# Reading an antibody interface on the GINS protein PSF1

The surface this antibody covers combines helices and loops, with charged and polar side chains set among hydrophobic ones. It belongs to the probable DNA replication complex GINS protein PSF1 (gins1) of Dictyostelium discoideum.

Target sequence: MFTKTAIELIKELRGTDSIPHYNDTSIKATIDEMIALYEDLIKTITEHKEQKKEPFYLQHAITFHNSINRDKRCILAYLNERLNRIKEYRWSSGQSLLPDQLKERLSQNEIQFFSEYDKILTEYNSKVGLDLTIDPQPPKELYIEVRVIKELGEVVLNSGCTVNLNLNTTHFLKRSDITNLVKNGSLEHII

Starting antibody Fv: VH: QVQLVQSGAEVKKPGASVKVSCKAFGYTFTGYVMHWVRQAPGQGLEWVGWIYPNSGDTKYAQKFQGRVTMTRDTSISTAYMELSRLRSDDTAVYYCARQVAAYFNQGFYFDYWGQGTMVTVSS VL: DIQMTQSPSSVSASVGDRVTIACRASQDIGNFLNWYQQRPGKAPQLLIYKASRLQSGVPSRFSGSGSGTDFTLTINSLQPEDFATYYCQQYMSYPWTFGGGTKLEIK

Here is the predicted structure of the unmutated complex.
Amino acid sequence: MFTKTAIELIKELRGTDSIPHYNDTSIKATIDEMIALYEDLIKTITEHKEQKKEPFYLQHAITFHNSINRDKRCILAYLNERLNRIKEYRWSSGQSLLPDQLKERLSQNEIQFFSEYDKILTEYNSKVGLDLTIDPQPPKELYIEVRVIKELGEVVLNSGCTVNLNLNTTHFLKRSDITNLVKNGSLEHII
Amino acid sequence: QVQLVQSGAEVKKPGASVKVSCKAFGYTFTGYVMHWVRQAPGQGLEWVGWIYPNSGDTKYAQKFQGRVTMTRDTSISTAYMELSRLRSDDTAVYYCARQVAAYFNQGFYFDYWGQGTMVTVSS
Amino acid sequence: DIQMTQSPSSVSASVGDRVTIACRASQDIGNFLNWYQQRPGKAPQLLIYKASRLQSGVPSRFSGSGSGTDFTLTINSLQPEDFATYYCQQYMSYPWTFGGGTKLEIK
């Protein structure tokens, strides 16, 4: 079954309020799946041109395309949520420092991101003359799986991300971005 | 409600090994990092390392690397610390201590401790 | 390794006194510092976390302050049950390290 490894990445985040260890193995496995799916997609298109009318070639091509996109969305959601939690840590801790126990859970790119984010906050706080990280509230919402009940097409979420919400498709989206759509019946939370 | 119960006192000769147990009650054992901290008689506290019972992952202070092994048995909610090639300066009370749940804005600290296990190394 | 230096190593004080215990880190540890109380023959117990946050159930006469390298535990209006040894502990870097302890004797 395609996209299983990618979905497990998202489930890992849902199982904790903290930052789990960066799952490099599953990310690499998902990228490898995407590459294999892309090769299968190109092969399907090429064989159609040579054979003219292979039965079900369109179904195979659509399946490969949708699976690649789902893998891509899962990886981006995983990485983005981890970055959001690193930002939440900087806000809630009020510190420019990463303790070793937290730091060992992060990738090198994530450690660098924290350093750059810290520089931005420190510069801004200096210009405003306040420490804006005193008593922040971390976000409480996690990603949820939803099914599209009403055709919405291309939607820009509050986070600035664009998603294509076609009827009967399923998506793994941040609850805070879609609360109103769930309330009005356009999306259904899959439990 | 939360309780950590350690094994009894041990007397060992130099060069031997000791294995101290810590049985957890009143909470989900696999959800919390377990630390070991020792205290030589009349002295301060010294961190030995930790184990995460869910994964079996460990971190040891460099001083003990190569001599300490931390394990666990999740079916009986018990953590173990084994210290090999014992020396007289390993004589201490050994504590297990639970790290507070991983909600990172609260910090990392030990919220519950075992009663301690005296390990005496003498010839 | 981060060295944690406590002073004084011991102090004698009377019930009702104000006692201050200092802890210094060999390098910047932010607010990643805890204070523990150890009564004779007992395991340590958490008093203060994140340098200044009082643990639930700890009397309000205890307070912590400091950031960076210099930290202070203050006991206002000392009580007989406060006879114990006090340890600071950093968790910024492995190995996690404790101060040498401050023994509080009540007279």

All structures here are predicted, and every change in binding is a computational model's estimate, not a measurement. Numbering is sequential along each chain, and antibody residues are marked heavy or light. Each candidate is built on, and compared with, the best design so far, called the reference.

## The light chain and target residues 95–101

What does light Asn31→Ser/Phe32→Trp do in CDR-L1?

Result: The candidate is predicted to bind more weakly. Light Ser31 adds a hydrogen bond to target Gln95. Light Trp32 reaches target Tyr89 and Ser93, and hydrogen-bonds to the backbone of Leu97, a residue the phenylalanine packed against. Light Met92 loses target Pro99. The larger ring may disturb nearby packing, but neither substitution is tested alone.

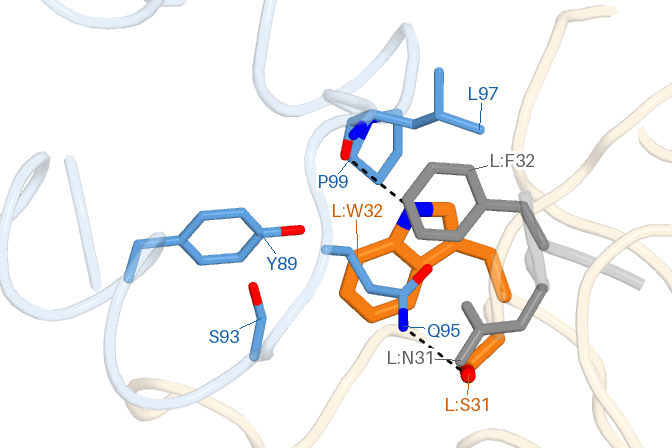
Light Asn31→Ser/Phe32→Trp, with old side chains gray, new ones orange, and target Tyr89, Ser93, Gln95, Leu97 and Pro99 blue. The close-ups each come from a single predicted structure, whose polar contacts are dashed; the text goes by what most predictions agree on, which may be fewer bonds.

How does light Trp96→His fare in CDR-L3?

Result: The predicted effect is negative. Tryptophan rests against target Gln101, which the smaller histidine hardly reaches. That lost cover seems to outweigh new CDR-L2 contacts with target Arg147, Ile190 and Ile191.

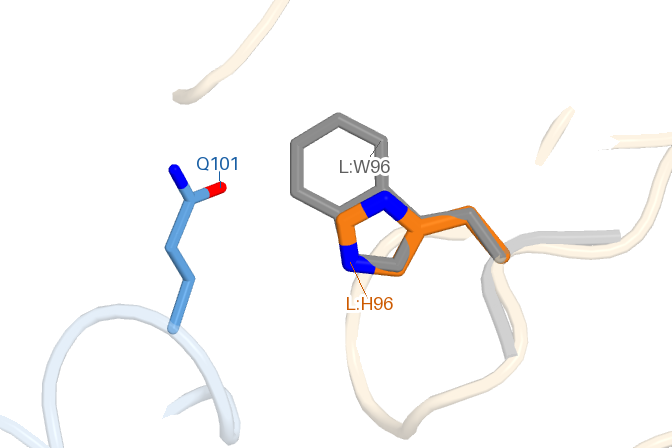
Light Trp96→His beside target Gln101, with the old binder overlaid on the new pose.

## The heavy loops and their neighbours

What happens with heavy Trp50→His in CDR-H2?

Result: This candidate is predicted to bind more tightly and becomes the reference. Tryptophan only grazes target Gln101 and Glu104, whereas histidine hydrogen-bonds to Gln101. Heavy Tyr52 also gains packing against target His21 and a hydrogen bond to Glu104. A smaller, polar side chain probably suits this polar patch.

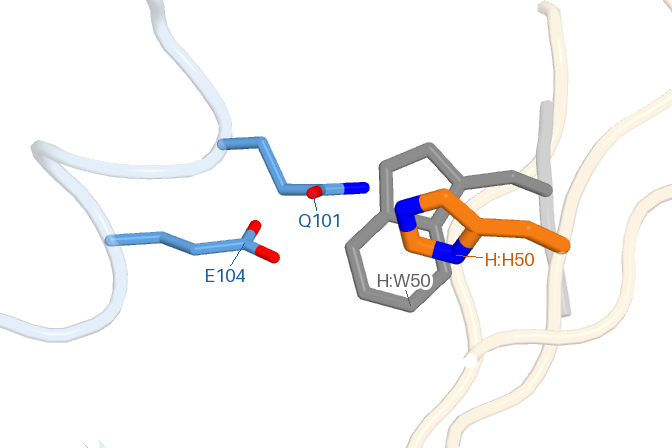
Heavy Trp50→His with target Gln101 and Glu104.

What comes of heavy Gln106→Gly/light Trp96→Leu, in CDR-H3 and CDR-L3?

Result: The predicted effect is probably negative. Heavy position 106 has no lasting target contact in either form, while light Leu96 gives up the packing against target Gln101. The pose shifts, heavy His50 loses its hydrogen bond, and heavy Phe104 leaves target Ile19 and Tyr89. Removing the tryptophan may again be costly, though glycine could also loosen its loop.

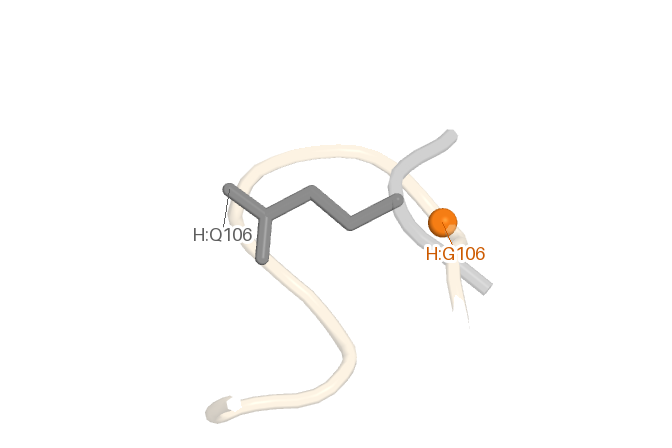
Heavy Gln106→Gly, with the old binder overlaid on the new pose and no target residue near enough to draw.

And heavy Gln106→Thr on its own?

Result: Predicted binding is about the same, so the reference stands. Neither side chain holds on to the target. Contacts appear elsewhere with target Pro136, Cys161 and Phe172, while light Trp96 loses target Gln101.

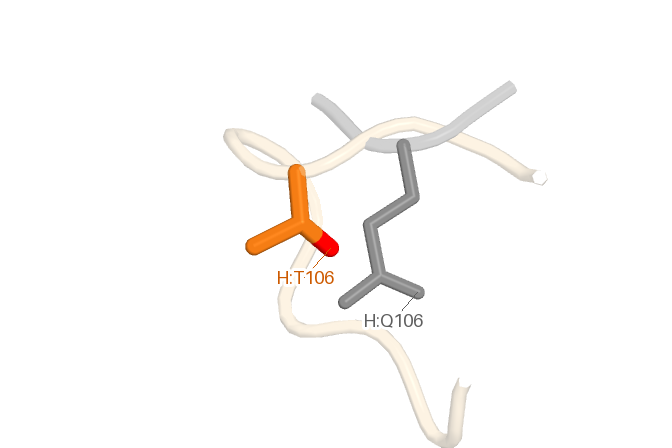
Heavy Gln106→Thr, with no target residue close enough to show.

What is the effect of heavy Tyr52→Arg/Ala102→His, spanning CDR-H2 and CDR-H3?

Result: The model predicts weaker binding. Heavy Tyr52 lies against target His21 and hydrogen-bonds to Glu104 and Arg105. Arginine forms a salt bridge with target Glu104 but brings positive charge close to Arg105. Heavy His102 lacks alanine's backbone hydrogen bond to target Ser18, and heavy His50 and light Trp96 both lose target Gln101. Repulsion and lost contacts may each contribute.

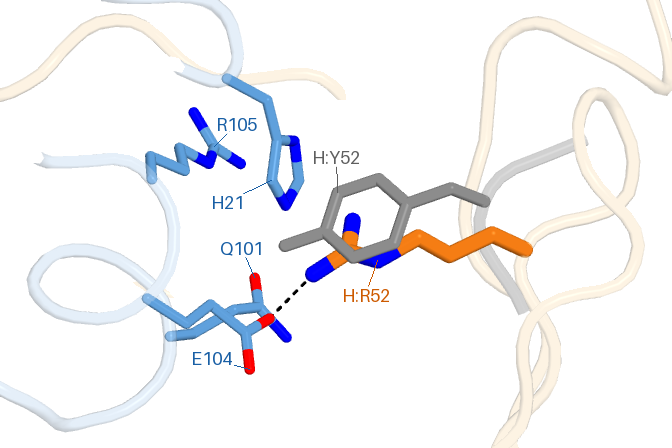
Heavy Tyr52→Arg among target His21, Gln101, Glu104 and Arg105.

## CDR-H3 between the target's Asp17 loop and Ser92 helix

How does heavy Phe104→Arg/Gln106→Ala compare?

Result: The predicted effect is positive, and both substitutions enter the reference. Heavy Phe104 sits against target Ile19, Arg85, Glu88 and Tyr89. In a shifted pose, arginine instead forms a salt bridge with target Asp17 and a backbone hydrogen bond to Ser92. Heavy Ala106 nestles against target Tyr89, Ser92 and Ser93, where glutamine had no stable contact, and heavy Tyr103 takes over target Ile19 and Arg85. Charge pairing and a compact side chain may together let the loop reseat.

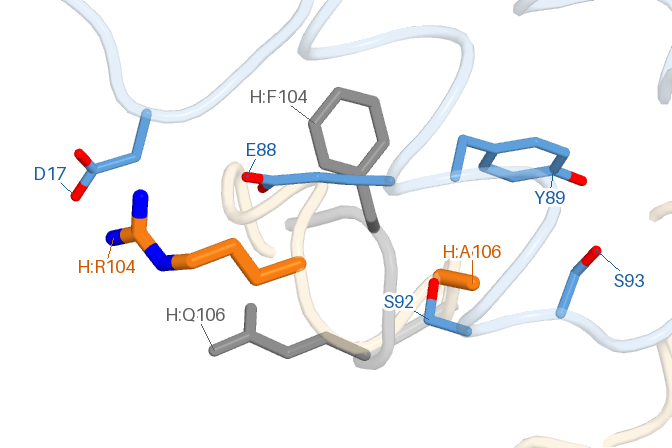
Heavy Phe104→Arg/Gln106→Ala with target Asp17, Glu88, Tyr89, Ser92 and Ser93, the old binder overlaid on the new pose.

What does heavy Ala102→Asn do?

Result: The predicted effect is neutral, and alanine stays. Both residues merely brush target Asp17, which suggests the amide has little to engage. Nearby, a backbone hydrogen bond to target Ser92 appears as one to Ser18 disappears.

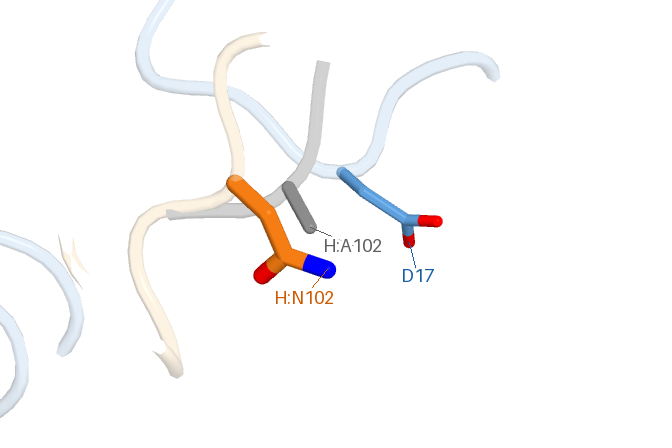
Heavy Ala102→Asn near target Asp17.

What about heavy Ala102→Lys/light Lys50→Val, which also involves CDR-L2?

Result: Predicted binding hardly moves, leaving the reference in place. Heavy Lys102 makes fuller contact with target Asp17, while light Val50 cannot keep lysine's hydrogen bond to the backbone of target Ser92. Heavy Arg104 gains target Thr170 but approaches the like-charged Arg147. These gains and losses may cancel.

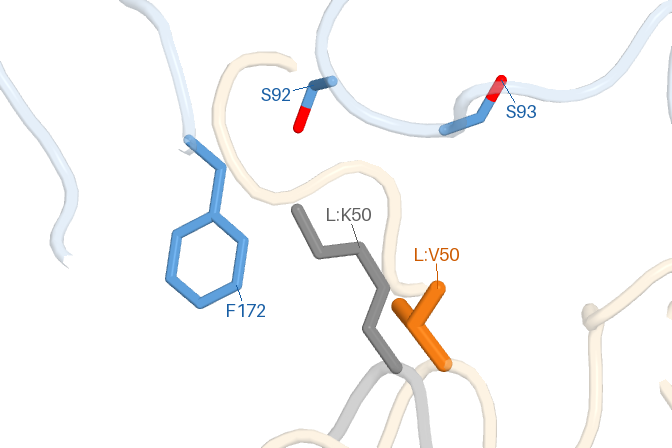
Light Lys50→Val with target Ser92, Ser93 and Phe172.

How does heavy Ala106→Asn fare?

Result: It is predicted to bind more weakly. Asparagine adds hydrogen bonds to target Ser92 but loses alanine's contact with Tyr89. The loop also loses backbone hydrogen bonds to target Asp17 and Ser18, along with packing against Ile19. In this pose, the larger side chain seems to gain local bonds at the expense of the loop's overall fit.

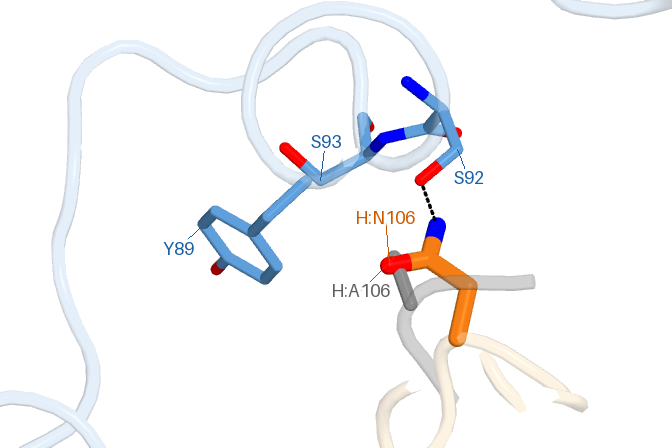
Heavy Ala106→Asn beside target Tyr89, Ser92 and Ser93.

What follows from heavy Ala101→Asp/Ala102→Ser?

Result: The candidate is predicted to bind slightly more tightly and becomes the reference. Heavy Ala101 bonds to target Ser18 backbone to backbone. Aspartate also hydrogen-bonds to that serine and adds a salt bridge with target Arg105. Heavy Ser102, like alanine, only skims target Asp17. The new charge pair is a plausible cause, although no candidate isolates it.

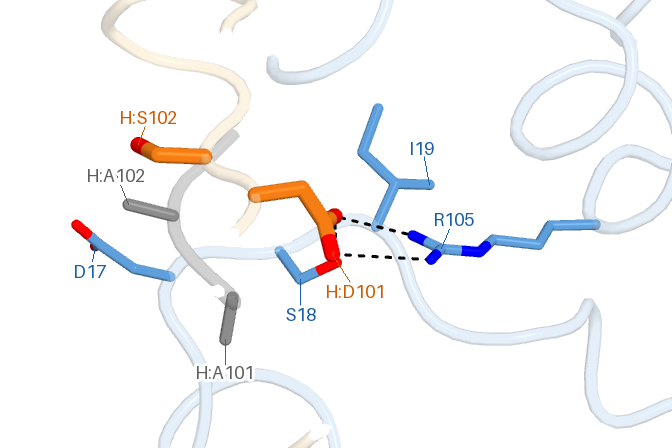
Heavy Ala101→Asp/Ala102→Ser with target Asp17, Ser18, Ile19 and Arg105, the old binder overlaid on the new pose.

## Aromatic side chains across the interface

What does heavy His50→Thr/light Phe32→Ile change?

Result: Binding is predicted to stay about level, so the reference is kept. Threonine loses the hydrogen bond to target Gln101. Isoleucine retains target Gln95 and Pro99 but not Ser93 or Leu97. New CDR-H3 backbone bonds to target Tyr89 and Ser92 may compensate, and histidine's earlier benefit may owe something to simply removing tryptophan's bulk.

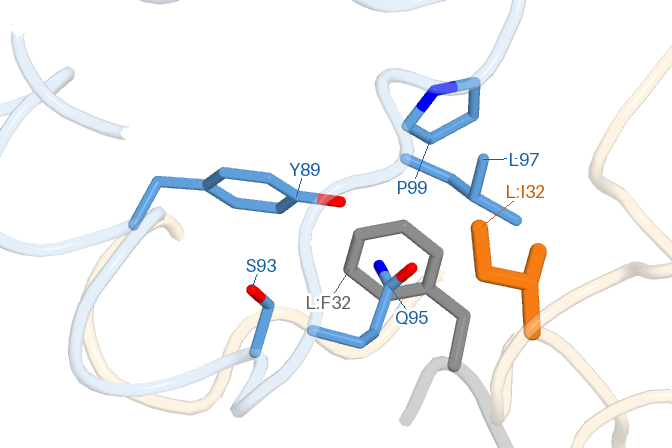
Light Phe32→Ile with target Tyr89, Ser93, Gln95, Leu97 and Pro99.

How does heavy Ser102→Tyr/Phe108→Thr play out in CDR-H3?

Result: There is no clear predicted effect, and neither substitution is carried forward. Tyrosine leans on target Asp17 more than serine does, while threonine largely gives up phenylalanine's contact with target Gln101. Heavy Arg104 loses its salt bridge to target Asp17 as backbone bonds to Ser92 form, apparently an even exchange.

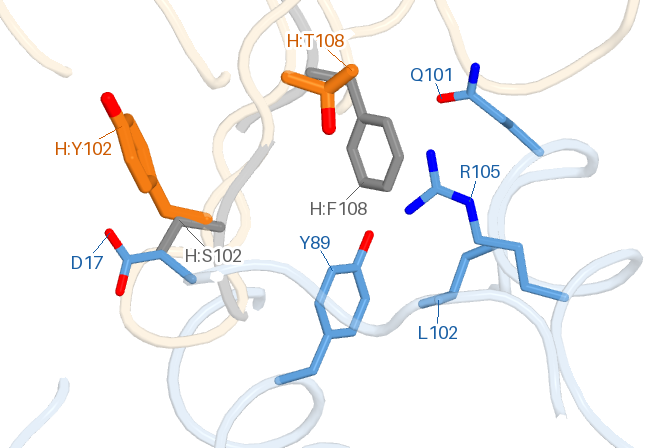
Heavy Ser102→Tyr/Phe108→Thr with target Asp17, Tyr89, Gln101, Leu102 and Arg105.

What happens with heavy Tyr103→Met/light Met92→Lys, in CDR-H3 and CDR-L3?

Result: Predicted binding is essentially unchanged, and the reference remains. Heavy Met103 swaps packing against target Asp17 and Glu88 for Tyr89 and Leu102. Light Lys92 keeps target Leu97 but loses Leu98 and Pro99. Both positions preserve their backbone hydrogen bonds, which may explain the tolerance.

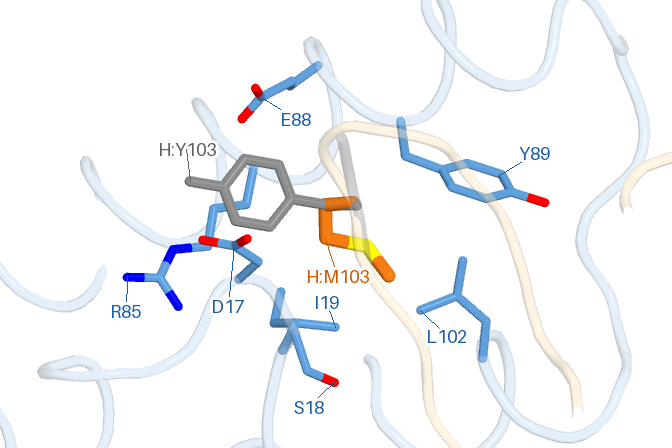
Heavy Tyr103→Met among target Asp17, Ser18, Ile19, Arg85, Glu88, Tyr89 and Leu102.

## The whole interface

The best design carries heavy Trp50→His/Ala101→Asp/Ala102→Ser/Phe104→Arg/Gln106→Ala. It is predicted to bind far more tightly than the start, and its interface is modelled with confidence.

Final sequence: VH: QVQLVQSGAEVKKPGASVKVSCKAFGYTFTGYVMHWVRQAPGQGLEWVGHIYPNSGDTKYAQKFQGRVTMTRDTSISTAYMELSRLRSDDTAVYYCARQVDSYRNAGFYFDYWGQGTMVTVSS VL: DIQMTQSPSSVSASVGDRVTIACRASQDIGNFLNWYQQRPGKAPQLLIYKASRLQSGVPSRFSGSGSGTDFTLTINSLQPEDFATYYCQQYMSYPWTFGGGTKLEIK

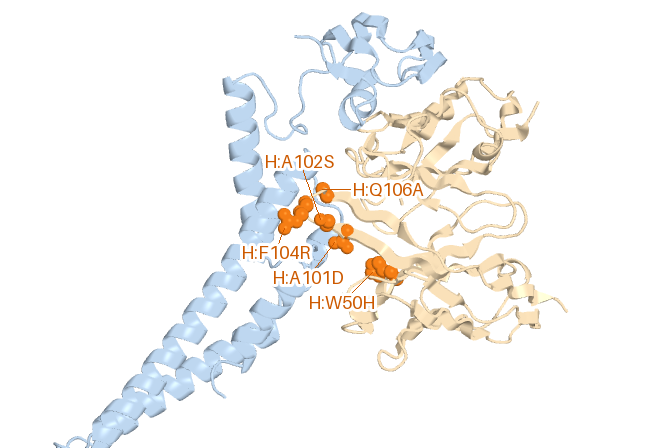
The final complex, with the target pale blue, the binder pale orange, and side chains that differ from the start as orange spheres.

The predictions favor a CDR-H3 that matches the target's charges: heavy Asp101 opposite target Arg105, and heavy Arg104 opposite target Asp17 and Glu88. Compact heavy Ala106 fits against the helix. In CDR-H2, they favor a polar residue smaller than tryptophan at heavy 50, with heavy Tyr52 and Lys59 engaging target Glu104.

Light Phe32 and Met92 cover the hydrophobic stretch from target Leu97 to Pro99, while the aromatic light Tyr94 and Trp96 lie against target Gln101. Heavy 102 tolerates varied side chains, and heavy 103 and 108 and light 92 accept changes in the combinations tried.

The predictions argue against shrinking light Trp96 or placing asparagine at heavy 106. Paired substitutions also suggest avoiding tryptophan at light 32 and positive charge at heavy 52. On this surface, an added hydrogen bond is best judged by what happens to the contacts around it.